# Fitting a minibinder to a helical face of UreG

The surface covered by this binder lay along a helix of UreG, a urease accessory protein from Pseudomonadota, and spread onto a neighbouring short helix and nearby loops. Its middle was largely nonpolar, made of alanine, valine, methionine and leucine, with serines and charged side chains around them.

Target sequence: MDTAGCRMSSQSPVLMVGIDGPIGSGKTTLIDAICRRLRSRCEIAVIANDAFTVEDAAFLVRGETLSAERIRGVRTRGASHVAMNLSAIDDLKRTIPGLEVILVESDGDNLSARFSSALFHLTIYVVDVAAGDRLPRKGGAGIARSDLLVVNKMDLAPYVGVSLSVMEQEIRKVRGPLPYAFTNLKTGNGIERVVETIQARKSA

Starting minibinder, 75 residues: MFSDEDWSLEELESNFEYLSIKHAKKRFNGEKLSEEELKAIKFLQAQLQKAANSKDASEEEKELYEDFLIFVKII

In silico complex, binder last:
């Protein structure tokens, strides 16, 4: 009964969570998994950025990840990118009373470091294991400095000749103390660490 | 005073991105845009409108203006 009666007007600011990473890394699948675990515990919404279509938003709506009014598809040009996301955030805040968390999916590897602190309280960078041999050495800000690195599709490691232990060593070299998680989003393995990270930041 | 020169698409895009990032940072910090920034927004809107309404306007220029009008609604 903590949200009733005695604190009716007291609300936390909306937690802005950025989900970034290369096309095909599993960002949309990760968002689906997060939402399914959080939607009974908090008021959550999604903005899915897609340069060509609104297919990521459509995927989430078809899967009933959230009710349709909680999902926004944004197709943007580069220069208007930030403005369109701000508009979508305002629309969600206006239409969903008590909104607590917005997940913002990038339309590729382009949630620019330039506005990550201006828009996001928490950044999650998603790569898949197949791309990882070269990414720790060549990785940008997302691999090195995101609040959480997610290495998805861990079950594919033997098929693409990747040692998870070697990849973990490379990740630790690049990230230092910054956290990471290996996931298999098809089975849900590793997702609880992602959910816990969001909940911890929401409560801070 | 403001420049009378027509801005290139690159200049329009760069200024739009800059002002939107500036607004995002101030909003995140609970701050309002300065009088100078509001003047810059009004000037940019006039430049975008001029570009979008020209007889030779590209689809890119028209879309950029439409996006900027959405941005203005959230200022």
């Amino acid at each position: 009964m903590d949200t009733a009666g005695c604190r009716m007007s007291s609300q936390s600011p909306v937690l802005m969570v950025g989900i970034d990473g290369p096309i095909g890394s599993g960002k949309t699948t990760l968002i689906d998994a997060i939402c399914r675990r959080l939607r009974s515990r908090c008021e959550i919404a999604v903005i899915a950025n897609d340069a060509f279509t609104v297919e990521d938003a459509a995927f989430l709506v078809r899967g009933e990840t959230l009710s349709a009014e909680r999902i926004r598809g944004v197709r943007t040009r580069g220069a208007s990118h930030v403005a369109m996301n701000l508009s979508a955030i305002d629309d969600l805040k206006r239409t969903i009373p008590g909104l607590e968390v917005i997940l913002v999916e990038s339309d590729g590897d382009n949630l620019s470091a330039r506005f990550s602190s201006a828009l996001f309280h928490l950044t999650i960078y998603v790569v898949d294991v197949a791309a990882g041999d070269r990414l720790p050495r060549k990785g940008g800000a997302g691999i090195a400095r995101s609040d959480l690195l997610v290495v998805n599709k861990m079950d594919l490691a033997p098929y693409v000749g990747v040692s998870l232990s070697v990849m973990e060593q490379e990740i630790r070299k690049v990230r230092g103390p910054l956290p990471y998680a290996f996931t298999n989003l098809k089975t849900g393995n590793g997702i609880e660490r992602v959910v816990e990270t969001i909940q911890a930041r929401k409560s801070a | 005073m403001f420049s009378d020169e027509d801005w290139s698409l690159e200049e329009l895009e760069s200024n739009f991105e800059y002002l939107s990032i500036k607004h995002a940072k101030k909003r995140f910090n609970g701050e309002k845009l300065s009088e100078e920034e509001l003047k810059a927004i009004k000037f940019l809107q006039a430049q975008l409108q001029k570009a979008a309404n020209s007889k030779d306007a590209s689809e890119e220029e028209k879309e950029l203006y439409e996006d900027f009008l959405i941005f203005v609604k959230i200022i």

All structures and outcomes here were computed with a structural model, so they are plausible predictions that no experiment has checked.

The starting binder met UreG with its first and third helices. From helix 1, Glu13, Phe16, Glu17 and Ser20 covered the target's Ala79, Ser80, Val82 and Ala83, while Ala24 and Arg27 lay against target Leu86 and Phe28 reached target Ala118 and His121. From helix 3, Asp67, Ile70, Phe71 and Ile74 followed the target helix from Ser80 to Ser87. The binder's Glu17, Arg27 and Glu63 formed salt bridges with the target's Arg114, Asp90 and Arg77, respectively.

A script chose the mutations, all in the binder. Each candidate was made from the best design so far, the incumbent, and compared with it.

## Around the target's Val82 and Ala83

The first candidate carried p.Phe71Met, and predicted affinity decreased sharply. Phe71, on helix 3, had rested against target Ala83. With methionine there, the model could no longer place the binder with confidence. Alanine offers only a methyl group, and a broad, rigid ring may have covered that low spot better than a flexible chain could.

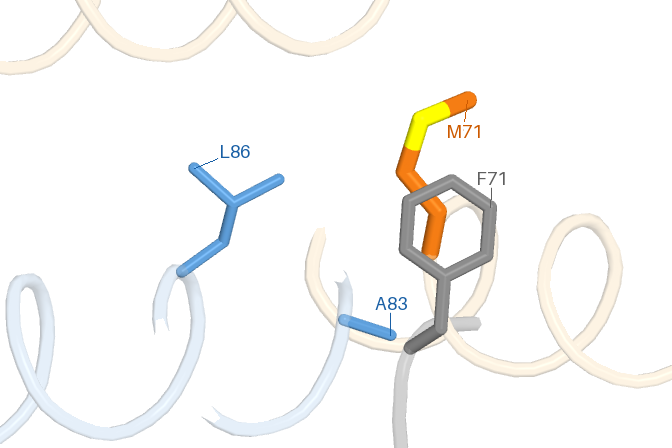
The p.Phe71Met mutation, with the old side chain in gray, the new one in orange, and target Ala83 and Leu86 in blue. Each close-up shows one of several predicted models, with close polar atoms joined by dashes; the description keeps to bonds found in a majority of the models.

At the same position, p.Phe71His came out far behind in the prediction. No reliable binding arrangement replaced the one with phenylalanine on target Ala83. Histidine retains a flat ring but is smaller and more polar, which suggested that aromatic character alone was insufficient here.

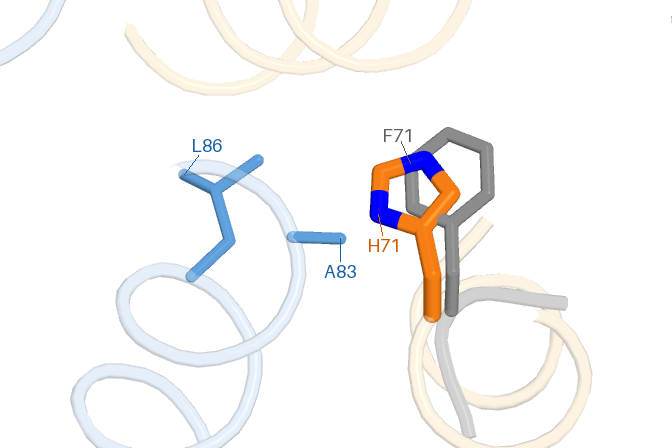
The p.Phe71His variant laid onto the incumbent's pose, beside target Ala83 and Leu86.

With p.Ile21Met, on helix 1, the modelled interface deteriorated. Isoleucine had only grazed target Val82 and Arg114, whereas methionine settled against Val82, Phe115 and Ser116. That fuller packing did not explain the loss, although ordering a flexible side chain may have carried a cost.

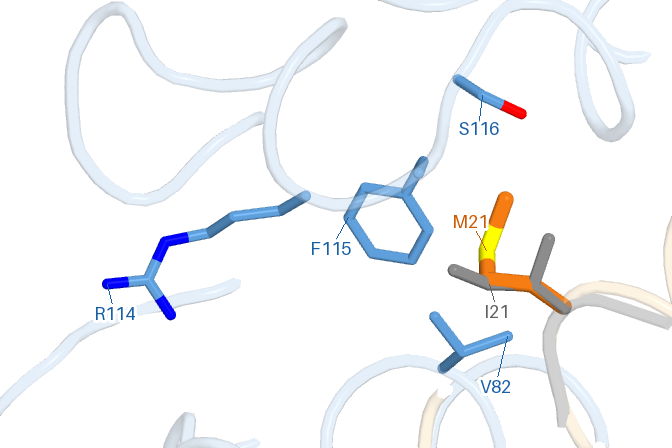
The p.Ile21Met mutation with target Val82, Arg114, Phe115 and Ser116.

The combination p.Phe16Leu/p.Ser20Asn/p.Phe71Leu was predicted to destabilize the complex greatly. All of the original residues had touched target Ala83, with binder Phe16 also meeting Ser80 and binder Ser20 also meeting Val82. Afterwards the binder's placement was uncertain. Removing the rings while enlarging the serine could have spoiled a close fit, but no single mutation could be blamed.

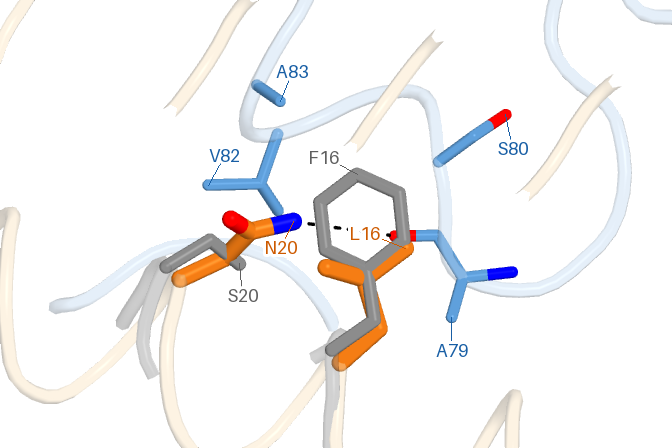
The p.Phe16Leu and p.Ser20Asn mutations with target Ala79, Ser80, Val82 and Ala83.

Next came p.Phe71Val, for which predicted affinity decreased. Valine still reached target Ala83, but the binder shifted. Its Glu13 left target Ala79, and its Phe16 left Ser80 and Ala83. Binder Phe16 and Glu17 now lay on target Val82, and binder Lys25 hydrogen-bonded to the backbone of target Ala118. The large ring at position 71 therefore seemed to help set how the whole binder sat, including the other helix.

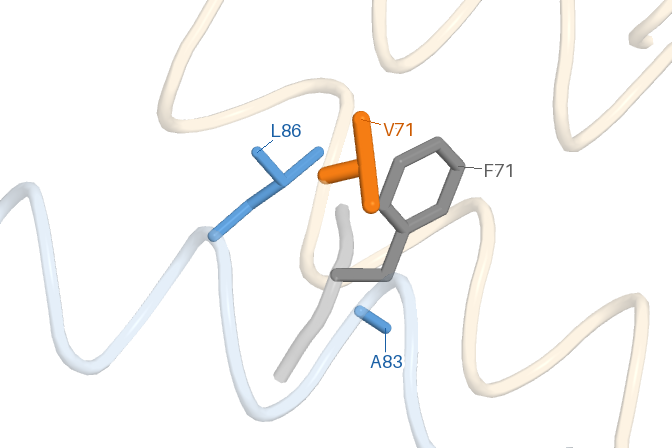
The p.Phe71Val mutation next to target Ala83 and Leu86.

## The two ends of helix 1's contact strip

The modelled interface deteriorated severely with p.Phe28Glu. The phenylalanine had leaned on target Ala118 and His121, and the glutamate version had no dependable docking position. A carboxylate is costly to take out of water, and this edge of the target may have offered too little in return for that cost and the lost packing.

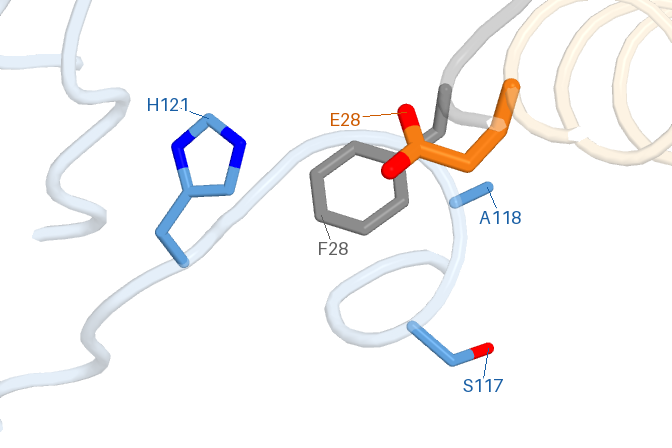
The p.Phe28Glu mutation with target Ser117, Ala118 and His121.

One residue earlier, p.Arg27Tyr left predicted affinity essentially unchanged, and the incumbent stayed. Arginine had lain along target Leu86 and formed a salt bridge with Asp90. Tyrosine packed against both and hydrogen-bonded to Asp90, while binder Phe28 moved from target Ala118 and His121 to Leu86. Both arginine and tyrosine offer a nonpolar stretch tipped by a hydrogen-bond donor, which may explain the even trade.

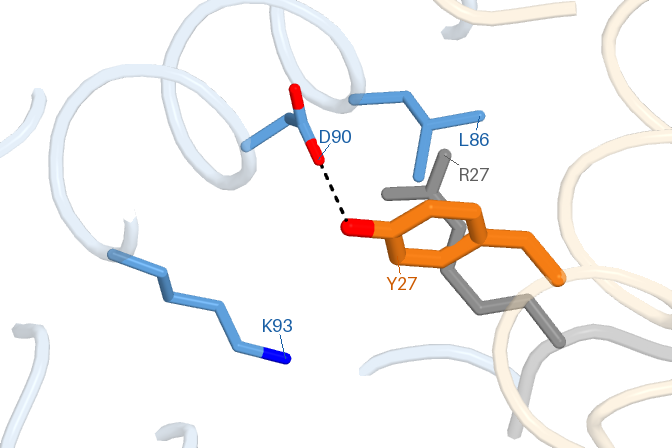
The p.Arg27Tyr mutation with target Leu86, Asp90 and Lys93.

At the other end of the strip, p.Glu13His was predicted to destabilize the complex strongly. Glutamate had rested on target Ala79, but with histidine the model found no convincing way to seat the binder. The mutation both removed a negative charge and introduced a ring, and either might have mattered.

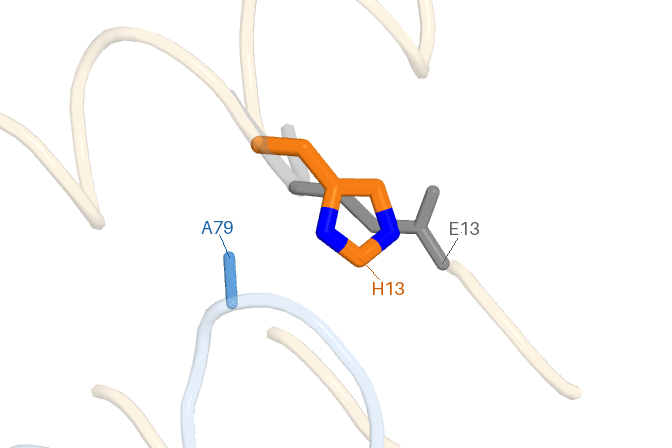
The p.Glu13His mutation beside target Ala79.

The candidate with p.Glu13Asn fell far behind in the prediction. Asparagine kept the contact with target Ala79, although binder Ser20 lost its packing against target Ala83. So small a change hardly explained so large a drop. Since histidine and asparagine both lack glutamate's charge, one possibility was a longer-range attraction to the target's arginines in this region.

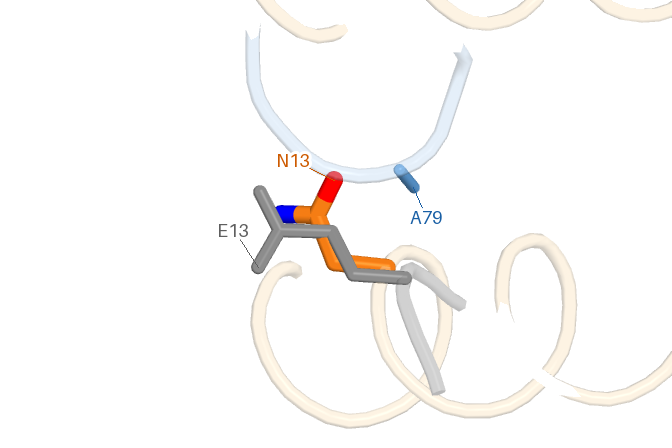
The p.Glu13Asn mutation beside target Ala79.

## Along the target helix, from Leu86 to Ser80

With p.Tyr23 in place of histidine, the mutation p.His23Tyr, the modelled interface improved, and this candidate became the incumbent. Histidine, on helix 1, had only brushed target Leu86, whereas tyrosine packed against it. The larger, more hydrophobic ring probably covered the leucine better. The gain came even though binder Ser20 lost contact with target Ala83 and binder Arg27 now sat near the like charge of target Lys93.

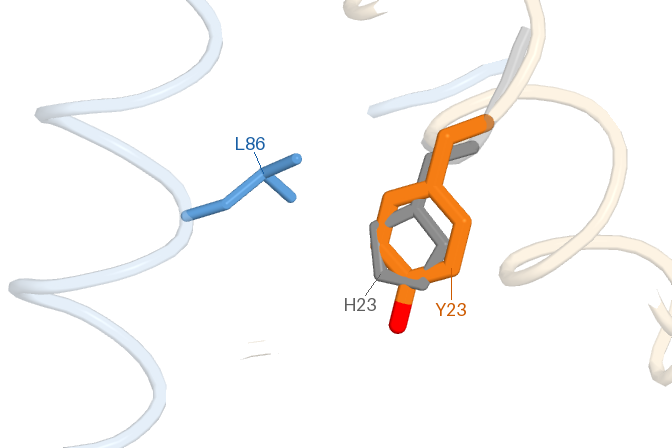
The p.His23Tyr mutation next to target Leu86.

On that background, p.Asp67Leu caused a steep decrease in predicted affinity. In the incumbent, this helix 3 aspartate formed a salt bridge with target Arg77, hydrogen-bonded to Ser80, and packed against Ser80 and Met84. The leucine variant could not be positioned reliably. Leucine has a similar branched shape but can make neither polar interaction, so the carboxylate was probably what mattered.

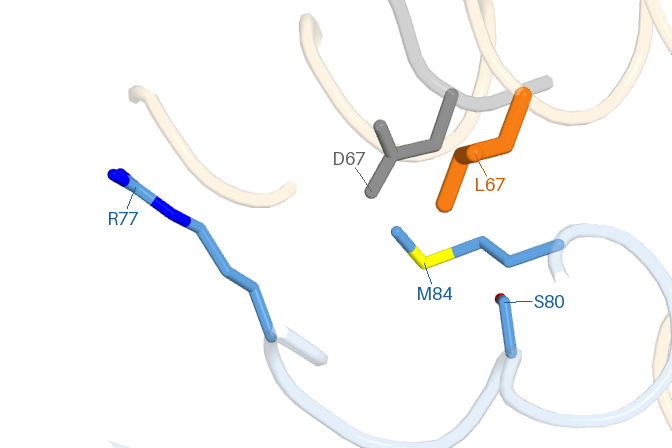
The p.Asp67Leu mutation with target Arg77, Ser80 and Met84.

## Between Val82 and the target's Arg114 to His121 segment

The mutation p.Phe28Lys was predicted to stabilize the complex, and it was carried forward with Tyr23. Where the ring had packed against target Ala118 and His121, lysine hydrogen-bonded to the backbone of Ser117 and Phe120. The short target helix ends there, and the exposed carbonyl oxygens at such an end suit a positively charged donor. That reading also fitted the earlier glutamate, which those oxygens would have repelled.

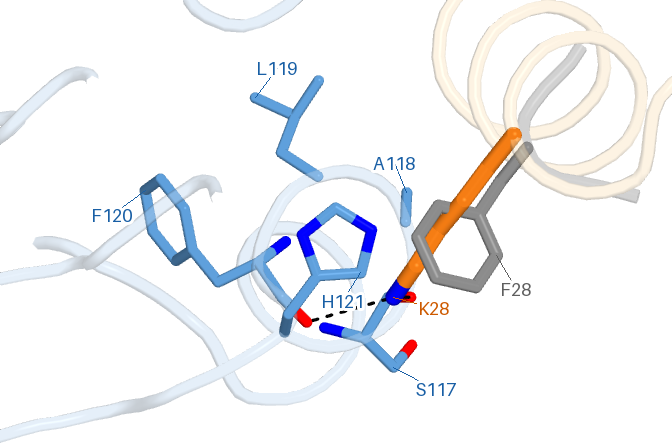
The p.Phe28Lys mutation with target Ser117, Ala118, Leu119, Phe120 and His121.

After p.Ser20Phe, the modelled interface deteriorated drastically. Serine had fitted against target Val82 in the middle of the interface, and phenylalanine left the binder without a well-defined position. There was probably too little room for a ring. The earlier candidate containing Asn20 was consistent with this, though it had other mutations too.

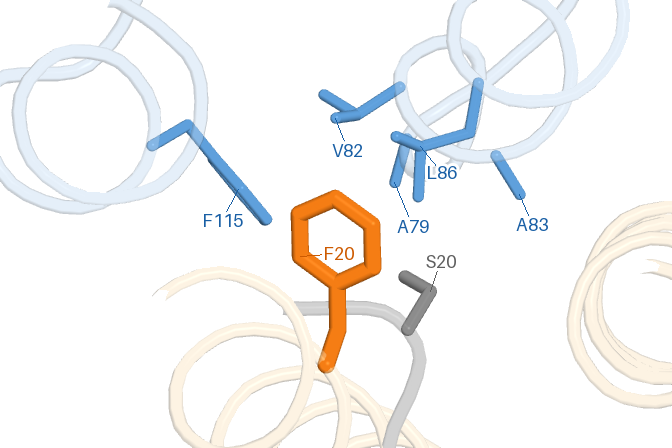
The p.Ser20Phe mutation among target Ala79, Val82, Ala83, Leu86 and Phe115.

Next door, p.Ile21Arg came out a long way behind in the prediction. In this incumbent the isoleucine lay against target Arg114, and its replacement yielded no trustworthy model of the complex. A positive charge beside that arginine, and close to the target's nonpolar Val82 and Phe115, was likely a poor match.

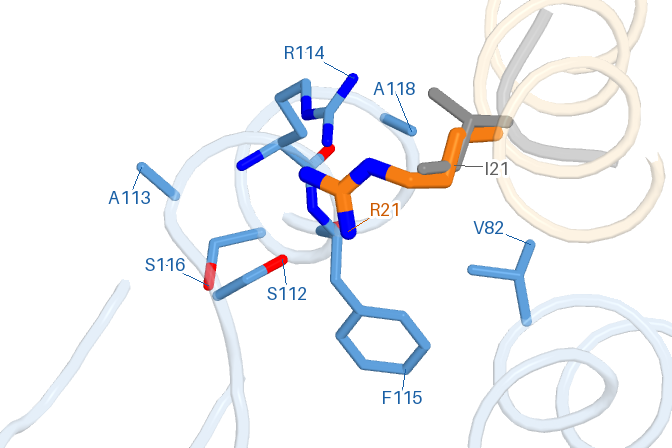
The p.Ile21Arg variant laid onto the incumbent's pose, with target residues including Val82, Arg114, Phe115 and Ser116.

For p.Leu12Arg/p.Tyr18Asp/p.Ile21Leu, predicted affinity increased, and all three helix 1 mutations passed into the incumbent. Position 12 made no lasting target contact before or after. Tyr18 had made none either, but Asp18 formed a salt bridge with target Arg114. Leu21 kept isoleucine's packing against Arg114 and also reached target Val82 and Phe115, while binder Lys25 gained a hydrogen bond to target Ser117. Charge pairing and a closer nonpolar fit were both plausible contributors, but their effects could not be separated.

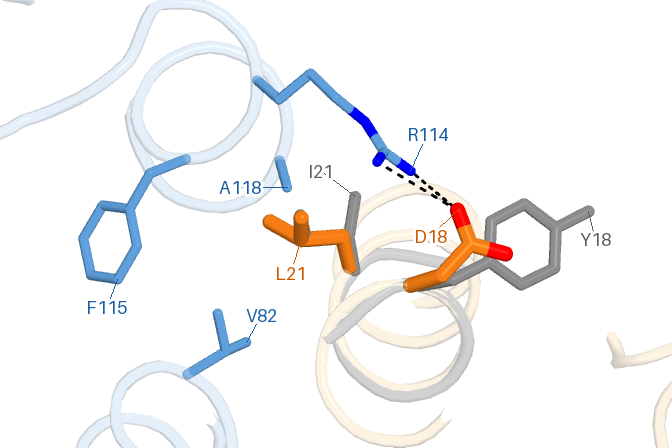
The p.Tyr18Asp and p.Ile21Leu mutations with target Val82, Arg114, Phe115 and Ala118.

The candidate with p.Lys25Arg drew level in the prediction and was not kept. Lysine had hydrogen-bonded to target Ser117 and rested on Ala118, while arginine retained only the Ala118 contact. This suggested that the hydrogen bond was worth little by itself, as is common where water competes for the same partners.

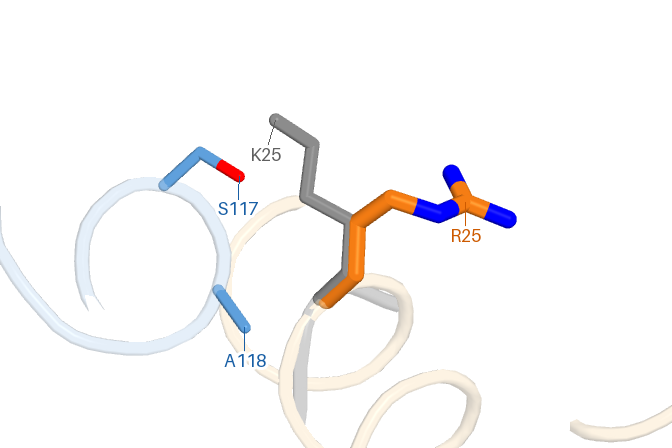
The p.Lys25Arg mutation beside target Ser117 and Ala118.

## The outskirts of helix 3 and the nonpolar centre

On helix 3, p.Glu59Lys made no appreciable difference to the modelled interface, so the incumbent remained. Neither side chain had a persistent contact with UreG, which probably explained why even a charge reversal was tolerated.

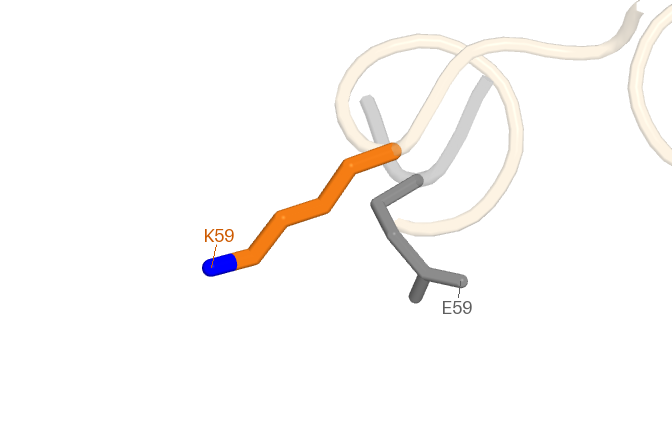
The p.Glu59Lys mutation, with no target residue close enough to be drawn.

Together, p.Phe16Leu/p.Leu21Phe/p.Ile74Met were predicted to destabilize the complex substantially. Binder Phe16 had covered target Ala79, Ser80 and Ala83, but leucine only skimmed Ala79 and Ser80. Phe21 met the same target residues as Leu21, and Met74 added target Ala83 and Asp90 to isoleucine's contacts with Leu86 and Ser87. Binder Lys25 lost its hydrogen bond to target Ser117. Thinner packing at position 16 was a reasonable suspect, since both candidates with Leu16 fared badly, but that mutation was never tested alone.

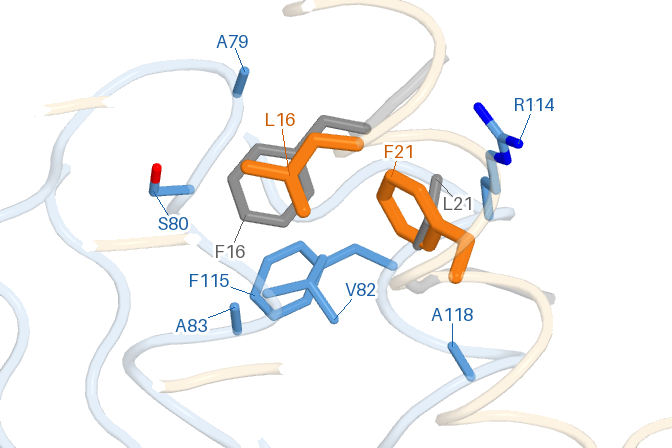
The p.Phe16Leu and p.Leu21Phe mutations with target Ala79, Ser80, Val82, Ala83, Arg114, Phe115 and Ala118.

## The interface as a whole

The best design carried p.Leu12Arg/p.Tyr18Asp/p.Ile21Leu/p.His23Tyr/p.Phe28Lys. It came out far ahead of the starting binder in the prediction, with a confidently modelled interface.

Final sequence: MFSDEDWSLEERESNFEDLSLKYAKKRKNGEKLSEEELKAIKFLQAQLQKAANSKDASEEEKELYEDFLIFVKII

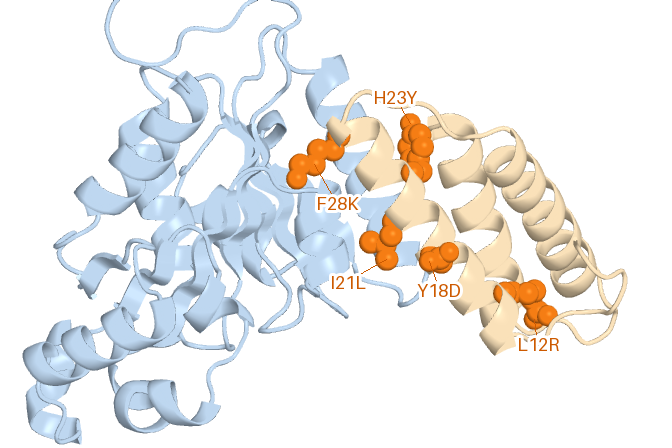
The whole final complex, with the target in pale blue, the binder in pale orange, and side chains that differ from the start as orange spheres.

At the centre, the predictions favored aromatic rings over the target's nonpolar helix face: binder Phe71 on Ala83, Tyr23 on Leu86 and, less certainly, Phe16 across Ala79, Ser80 and Ala83. A small residue suited position 20. Leucine at 21 fitted against target Val82, Arg114 and Phe115, though its support came only from a combined change. The binder's Ala24, Ile70 and Ile74 completed the packing but were never varied alone.

Around the rim, the predictions favored complementary polar groups: binder Asp67 for target Arg77 and Ser80, Lys28 for the backbone of target Ser117 and Phe120, and Glu13 near target Ala79. Either arginine or tyrosine at 27 served target Asp90, and Asp18 plausibly helped by pairing with target Arg114.

The changes to avoid, according to the predictions, were smaller, more flexible or more polar replacements for Phe71, bulk at 20, arginine or methionine at 21, a negative charge at 28, and loss of the acidic side chains at 13 and 67.